# Fitting an antibody Fv to a DUF7684 domain-containing protein

This site on a DUF7684 domain-containing protein from Pseudomonadota posed a mixed chemical problem: covering aromatic and aliphatic surfaces without leaving nearby carboxylates and backbone groups unpaired. All structures and binding outcomes here were computed, and none was measured experimentally.

Target: MNYIQVKEQEALPSIEHLYPFKCLVIISENVSQVRQDEISMWLVKSGCVVMCAWGISCSSWDDSVDYACIEMFNYNQPPPERFVLTTWHENESLDEAMFFLKHLISHPEHNLENIILLHISSKNQSKEIIAKFENA

Starting antibody: VH: EVQLVQSGAEVKKPGESLKISCKGSGYIFTKYWIGWVRQMPGEGLEWLGIIYPGDSDTKYSPSFQGQVTISVDKSINTAYLHWSSLKASDTAMYFCARRGPGGYLGYHENRALDPWGQGTLVTVSS VL: EIQMTQSPSTLSASVGDRVTITCRASQSRISSIAWYQQKPGKAPKLLIYKAFLLESGVPSRFSASGSGTEFTLTISGLQPDDFATYYCQQSKGDPIAFGQGTKVEIK

In silico complex, binder last:
Amino acid sequence: MNYIQVKEQEALPSIEHLYPFKCLVIISENVSQVRQDEISMWLVKSGCVVMCAWGISCSSWDDSVDYACIEMFNYNQPPPERFVLTTWHENESLDEAMFFLKHLISHPEHNLENIILLHISSKNQSKEIIAKFENA
Amino acid sequence: EVQLVQSGAEVKKPGESLKISCKGSGYIFTKYWIGWVRQMPGEGLEWLGIIYPGDSDTKYSPSFQGQVTISVDKSINTAYLHWSSLKASDTAMYFCARRGPGGYLGYHENRALDPWGQGTLVTVSS
Amino acid sequence: EIQMTQSPSTLSASVGDRVTITCRASQSRISSIAWYQQKPGKAPKLLIYKAFLLESGVPSRFSASGSGTEFTLTISGLQPDDFATYYCQQSKGDPIAFGQGTKVEIK
Repeated sequence: MNYIQVKEQEALPSIEHLYPFKCLVIISENVSQVRQDEISMWLVKSGCVVMCAWGISCSSWDDSVDYACIEMFNYNQPPPERFVLTTWHENESLDEAMFFLKHLISHPEHNLENIILLHISSKNQSKEIIAKFENA
Repeated sequence: EVQLVQSGAEVKKPGESLKISCKGSGYIFTKYWIGWVRQMPGEGLEWLGIIYPGDSDTKYSPSFQGQVTISVDKSINTAYLHWSSLKASDTAMYFCARRGPGGYLGYHENRALDPWGQGTLVTVSS
Repeated sequence: EIQMTQSPSTLSASVGDRVTITCRASQSRISSIAWYQQKPGKAPKLLIYKAFLLESGVPSRFSASGSGTEFTLTISGLQPDDFATYYCQQSKGDPIAFGQGTKVEIK
């Protein structure tokens, strides 16, 4: 399990070595649409195959990742092993979204062991978030 | 197998009430939205509204707001479309459809309508 | 609210033809377009979801593409079984909107 904090103007780390991985995007604050699209494309290009969104405007992050997948594959059907499952979790606690990612969602082509907790925030809350996830 | 089975065809007169049903089986009924779609004779598909059986959250197309009522009885895995007073212009085929796949544990997904019920023909004539 | 405008309304084609149906959304960045096939007297059948993903059991002669506001369903090598009416649909959020349909008739 990997915690990554991302904010508006910061280089995105290299994570291709985690392919295939599942990701919970925890949106604690807004970023620009340009930045949201950049992060979404970075996830898809890096090998994300499951993305669950929770927090502010989480349905728009679901859209951004789906749109990134369409662009990544030049508007063609992706190979089954690169197909990205996306969900958004309105009216749920963070604990419920974590439980879903950790225990319930699966990908038809992968046994997913690699997990990213992607925190969209100007503040680092790694200790709190990691502790919540370990207890989920 | 996931199925939606609708009640049978109805022949009614203007001013009568009517309630048609859509019974879901083969999946967790309370975890998927159920929608209703109208098709007038020789016409296209029209969205009426959608309901989440888990909490009865209901959304209507603006064109149909106040003209029909969508409800559920989750104890029997059944959704309903109800008119208090039918009009001849209500003559149509009515479909229910589940929003799927991937509504696991009530999570919203970018999903189409699958499966569809077989349809209920409603004829309203004097 | 999202409106879907579908063209053409009617299309005449022969077995073996490549046919293309276009659906235009009133808003950009739509990633939740679905395509349905409906035969007379039957319920619609899901063909494609999330703009380009083929539903299980749908023949590979069906394909879709899209970007922004314009989405296309293509049938490569039309078969007798493909004579039907086709609908696009925006499926995320509410209200959900259908295109007005395209009837594919065998010439």

Numbering runs sequentially along each chain. Each variant was compared with the parent sequence, the best design at that point.

## Heavy-chain Y104Q, light-chain S31T and K50M

Heavy-chain Y104 had no steady contact. Light-chain S31 lay against target D66, while light-chain K50 bonded to target D66 and T86. Checked in silico, the variant looked like a downgrade. It gave no reliable pose, possibly because methionine could not replace lysine's salt bridge.

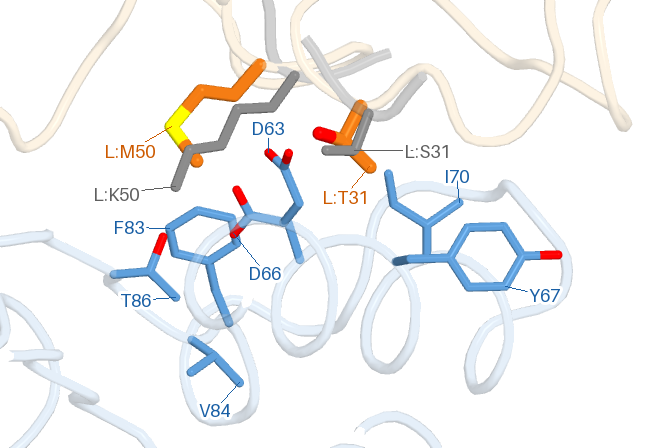
Light-chain S31T and K50M near target D66 and T86, with old side chains gray, new ones orange and target residues blue. Here and below, any dashes link polar atoms that lie close in one sampled model; only those that persist from model to model count as bonds in the text.

## Heavy-chain G103H, light-chain R29K

The glycine had no steady partner, and the arginine paired with target D37 and rested on target Y67. Introducing these replacements raised predicted affinity, and both were kept.

Lysine preserved arginine's contacts, while histidine made no lasting ones. Heavy-chain Y104 gained target I105 and S106, and heavy-chain R111 paired with target D63, although light-chain K92 lost contacts. The benefit may therefore have been indirect.

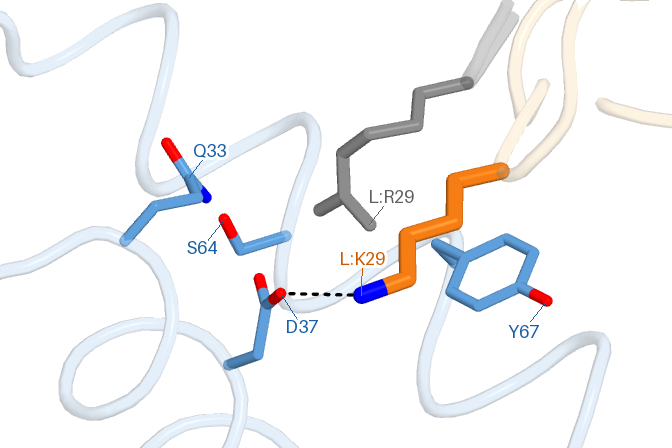
Light-chain R29K near target D37 and Y67.

## Heavy-chain N110K

The asparagine only grazed target W88. Incorporating lysine was predicted to reduce affinity. It found no steady partner, and the antibody shifted toward target E90 and N91, losing heavy-chain Y104 contacts. A longer, cationic side chain may have fitted poorly.

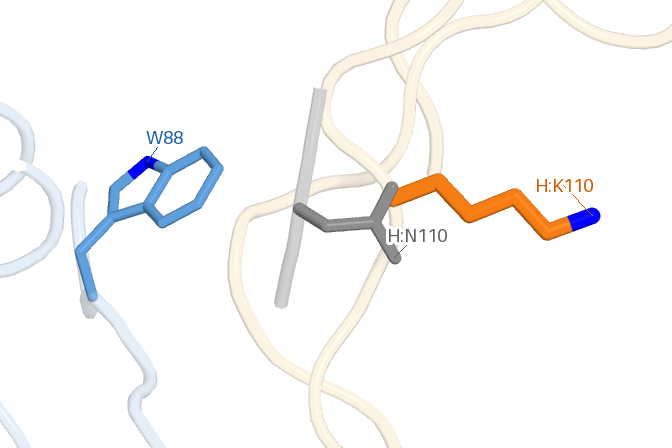
Heavy-chain N110K near target W88.

## Heavy-chain Y104F and N110R

The tyrosine touched target F100 and I105 and hydrogen-bonded to target S106; the asparagine brushed target W88. There was reason to expect weaker binding from this pair. Phenylalanine held no steady contact, and arginine merely skimmed the tryptophan. The pose shifted again, consistent with either a missing hydroxyl or an unwelcome cation.

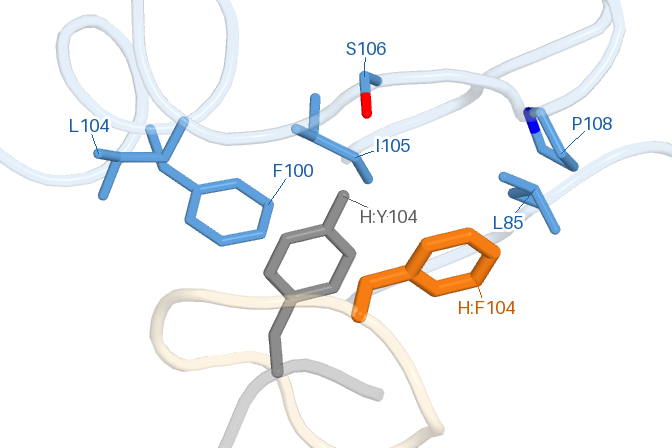
Heavy-chain Y104F near target F100, I105 and S106.

## Heavy-chain R111L, light-chain S31N

The arginine engaged target D63, W88 and the S59 backbone, while the serine lay against target D66 and Y67. Predicted binding was far worse than the parent sequence's. No dependable pose emerged, perhaps because leucine could supply neither arginine's charge nor its hydrogen bond.

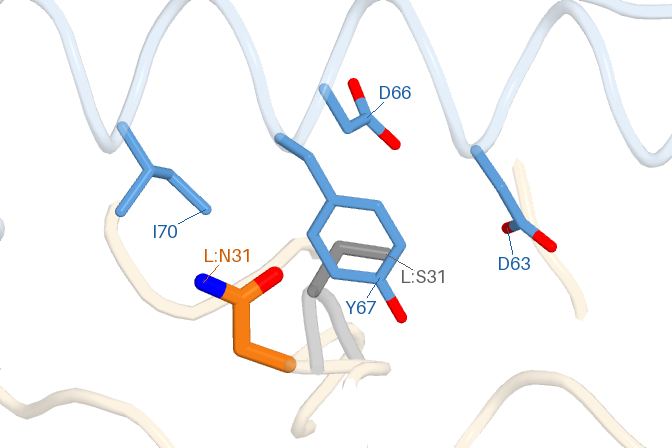
Light-chain S31N near target D63, D66 and Y67.

## Heavy-chain E109L, light-chain K50Q and F52L

The glutamate skimmed target D62 and the L85–W88 strand. The lysine bonded to target D66 and T86, and the phenylalanine covered target I70 and N76–P78. In silico, this variant looked like a large downgrade. Its pose was uncertain. Losing lysine's salt bridge was again a plausible but unisolated cause.

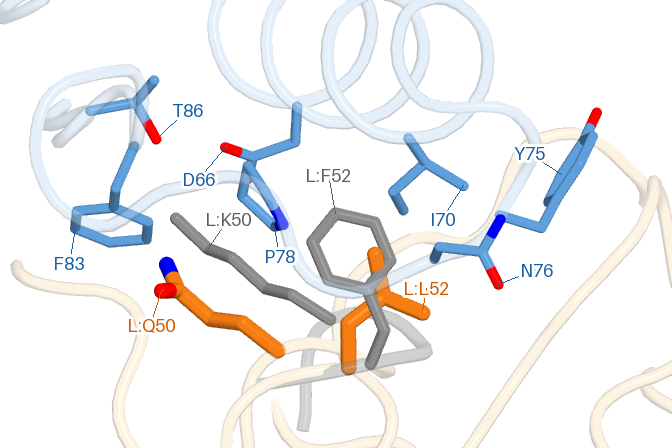
Light-chain F52L and K50Q near target D66, I70 and P78.

## Heavy-chain Y104V and H108Y

The tyrosine contacted target F100, I105 and S106, while the histidine leaned on target W88 and paired with it backbone to backbone. Introducing both replacements lowered modelled affinity. In a shifted pose, valine scarcely reached target F100 and the new tyrosine met target F83 and L85, suggesting a rearranged loop.

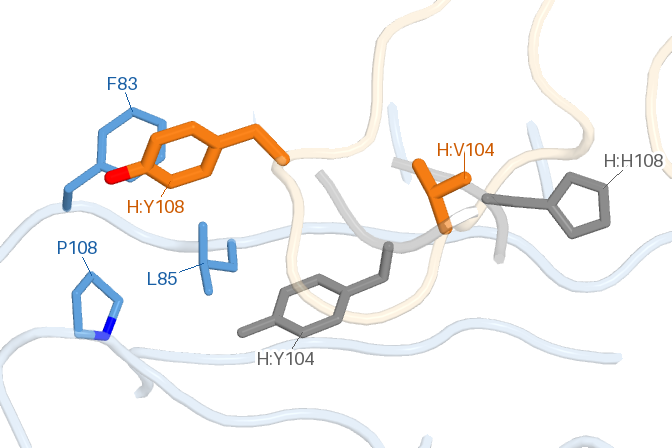
Heavy-chain H108Y and Y104V near target F83 and L85, with the old binder overlaid on the new pose.

## Heavy-chain Y104V

The same tyrosine, partner to target F100, I105 and S106, was now replaced alone. Incorporating valine was predicted to reduce affinity. Only a marginal contact with target F100 remained, so valine probably lacked the necessary reach and hydrogen bonding.

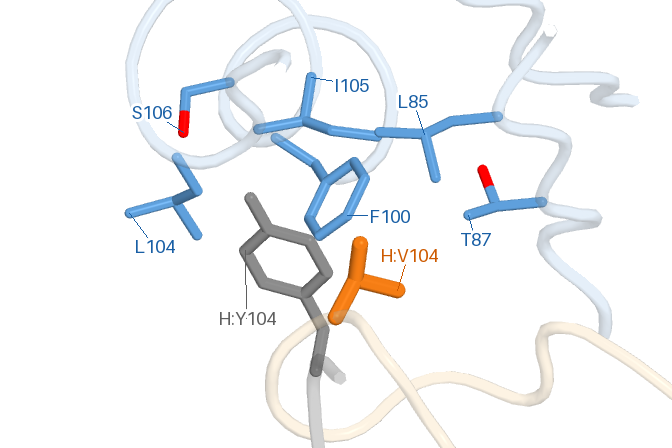
Heavy-chain Y104V near target F100, I105 and S106.

## Heavy-chain Y104W, light-chain I30Y and K50R

The tyrosine held those same contacts, the isoleucine grazed target Y67 and I70, and the lysine bonded to target D66 and T86. Binding was expected to be far weaker. The variant could not be placed reliably. Every side chain had grown, so crowding was possible.

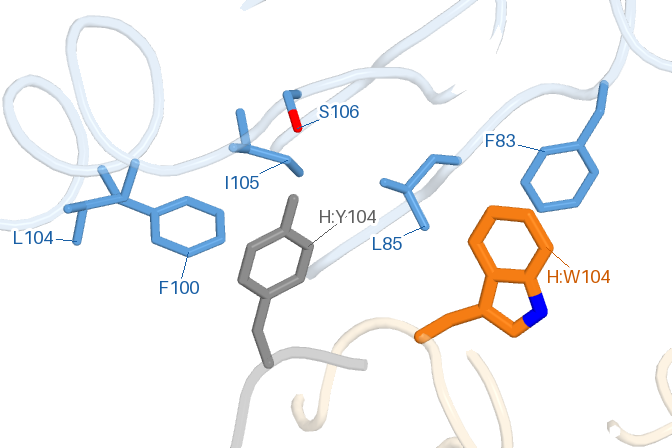
Heavy-chain Y104W near target F100 and I105, with the variant overlaid on the earlier pose.

## Heavy-chain W33Y and P101A, light-chain F52I

Neither heavy-chain residue had a steady contact, while the phenylalanine covered target I70 and N76–P78. Computed binding was far better than the parent sequence's, and all three replacements were carried forward.

Tyrosine hydrogen-bonded to target E90, isoleucine settled against target I70 and Y75, and alanine remained unengaged. Light-chain S31 and S32 gained hydrogen bonds to target D63, as did light-chain S65 to the target Y75 backbone. The smaller isoleucine may have let the light chain sit closer, but no replacement was tested alone.

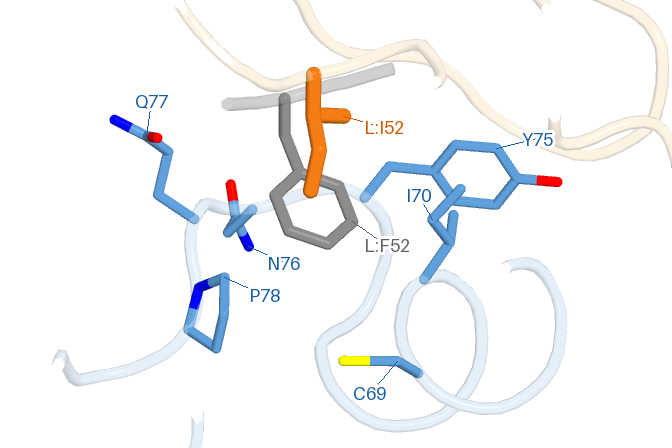
Light-chain F52I near target I70, Y75 and P78.

## Heavy-chain Y104G, light-chain A51Y

The tyrosine still engaged target F100, I105 and S106, and the alanine just reached target I70. Checked computationally, the pair looked like a large downgrade. Glycine only grazed target F100. The new tyrosine took over target I70 and Y75 as light-chain I52 and S65 lost those contacts, suggesting competition for one surface.

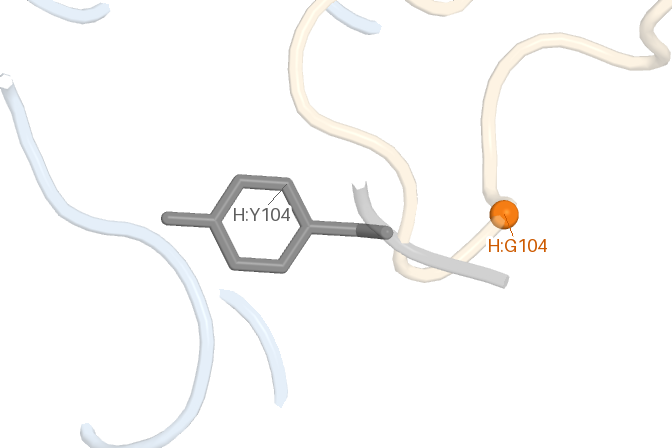
Heavy-chain Y104G, with the old binder overlaid on the new pose and no target residue near enough to draw.

## Heavy-chain R111I, light-chain K29Q and L53T

The arginine engaged target S59, D63 and W88, the lysine target D37 and Y67, and the leucine target F83. Introducing these replacements sharply lowered predicted affinity. No trustworthy pose remained, plausibly because positive charges facing target aspartates had been removed.

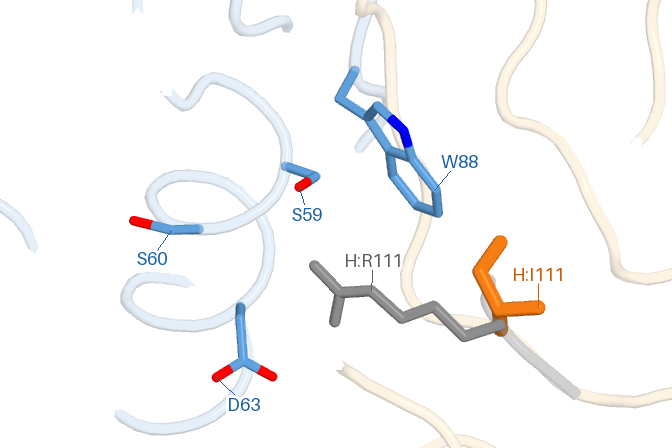
Heavy-chain R111I near target S59, D63 and W88, with the variant overlaid on the earlier pose.

## Heavy-chain H108S

The histidine rested on target W88 and shared a backbone hydrogen bond with it. Incorporating serine was predicted to boost affinity, and it was retained. Serine hydrogen-bonded to the target T86 backbone, while the heavy-chain A101 backbone gained a bond to target W88. A small polar residue probably let the loop fit the strand better.

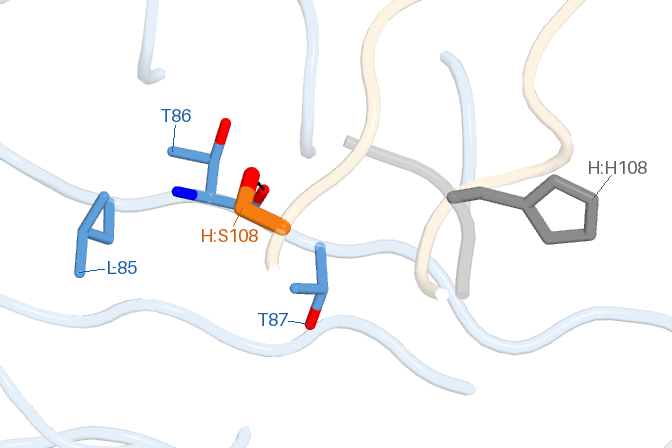
Heavy-chain H108S near target L85, T86 and T87, with the old binder overlaid on the new pose.

## Heavy-chain A101W and G102Y, light-chain I30L

The alanine's backbone bonded to target W88, the glycine skimmed target T86–W88, and the isoleucine brushed target Y67. There was reason to expect much weaker binding. Neither aromatic found a steady partner, and leucine stayed peripheral. The pose shifted and heavy-chain H103 lost contacts with target T87 and H89, suggesting excess bulk in the loop.

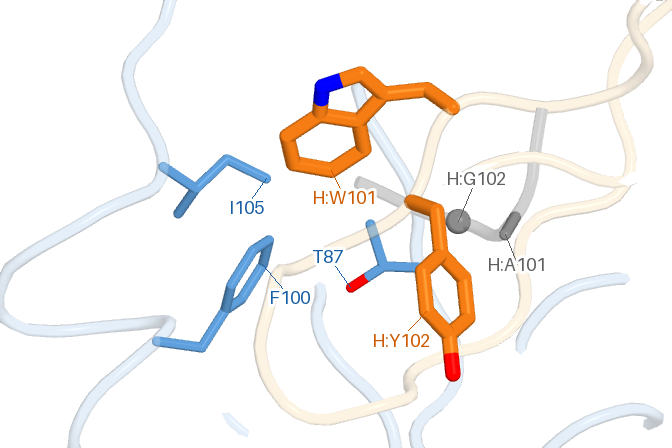
Heavy-chain A101W and G102Y near target T87, F100 and I105, with the old binder overlaid on the new pose.

## Heavy-chain D55N and Y107F, light-chain I30L

All three residues made glancing contacts: aspartate with target N91, tyrosine with target T87 and F100, and isoleucine with target Y67. Predicted binding was on par with the parent sequence, which was kept. Asparagine hydrogen-bonded to target N91, and the others remained marginal. An exposed hydrogen bond may have offered little advantage over water.

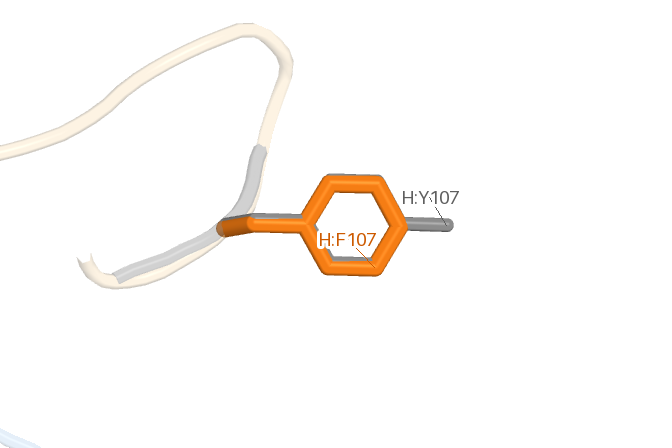
Heavy-chain Y107F, with no target residue near enough to draw.

## Heavy-chain A101W and S108T, light-chain K29W

The alanine and serine bonded to target W88 and T86 respectively, and the lysine engaged target D37 and Y67. In silico, the variant looked like a severe downgrade. It adopted a different pose, with the new residues making faint contacts at most. Added bulk or the lost salt bridge could have been responsible.

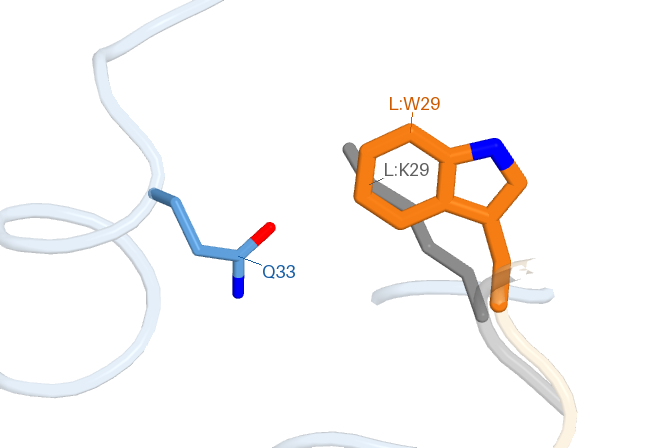
Light-chain K29W near target Q33, with the old binder overlaid on the new pose.

## Heavy-chain H103T and G106D, light-chain I52F

The histidine now engaged target T87, H89, E92 and F100. The glycine skimmed target F100, L104 and I105, and the isoleucine contacted target Y75 and Q77. Introducing these replacements greatly lowered computed affinity.

Threonine kept only the bond to target E92, and aspartate found no partner, perhaps suiting that nonpolar patch poorly. Phenylalanine returned to target I70, Q77 and P78, while light-chain framework bonds to target Y75 disappeared. The individual effects could not be separated.

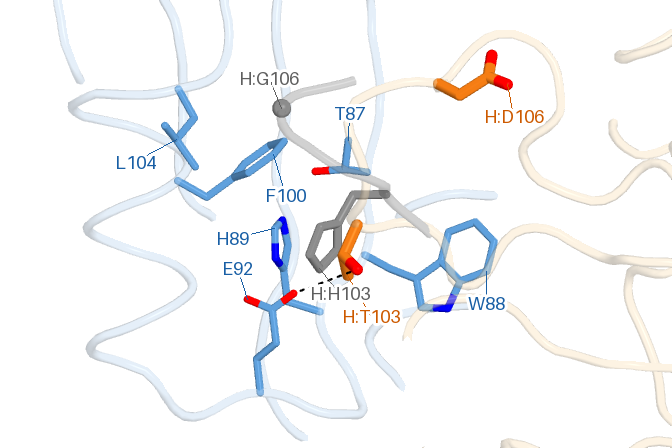
Heavy-chain H103T and G106D near target H89, E92 and F100.

## What the target favored

The best design carried heavy-chain W33Y, P101A, G103H and H108S with light-chain R29K and F52I. Its modelled interface was confident, and its predicted binding was far better than the starting antibody's.

Final antibody: VH: EVQLVQSGAEVKKPGESLKISCKGSGYIFTKYYIGWVRQMPGEGLEWLGIIYPGDSDTKYSPSFQGQVTISVDKSINTAYLHWSSLKASDTAMYFCARRGAGHYLGYSENRALDPWGQGTLVTVSS VL: EIQMTQSPSTLSASVGDRVTITCRASQSKISSIAWYQQKPGKAPKLLIYKAILLESGVPSRFSASGSGTEFTLTISGLQPDDFATYYCQQSKGDPIAFGQGTKVEIK

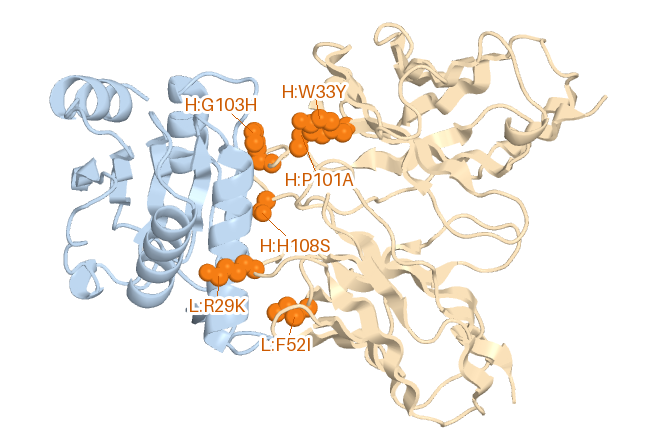
The final complex, with the target pale blue, the binder pale orange and changed side chains as orange spheres.

The predictions favored cations facing the target's aspartates: light-chain K29, K50 and K92 and heavy-chain R111 finally paired with target D37, D66, D63 and D62 respectively. Small hydroxyl side chains at light-chain 31 and 32 complemented them. Aliphatic light-chain I52 and L53 covered target Y75 and F83, with the light-chain framework also holding that tyrosine.

Along the target strand and adjoining loop, the predictions favored compact heavy-chain A101 and S108, with hydrogen-bonding rings at heavy-chain Y33 and H103. Tyrosine was preferred at heavy-chain 104, although it was not among the final principal contacts.

They disfavored long cations at heavy-chain 110 and combinations that removed salt-bridging charges or added aromatic bulk at heavy-chain 101 and 102 or light-chain 51. Only heavy-chain N110K, Y104V and H108S were tested singly, so the other preferences remained more tentative.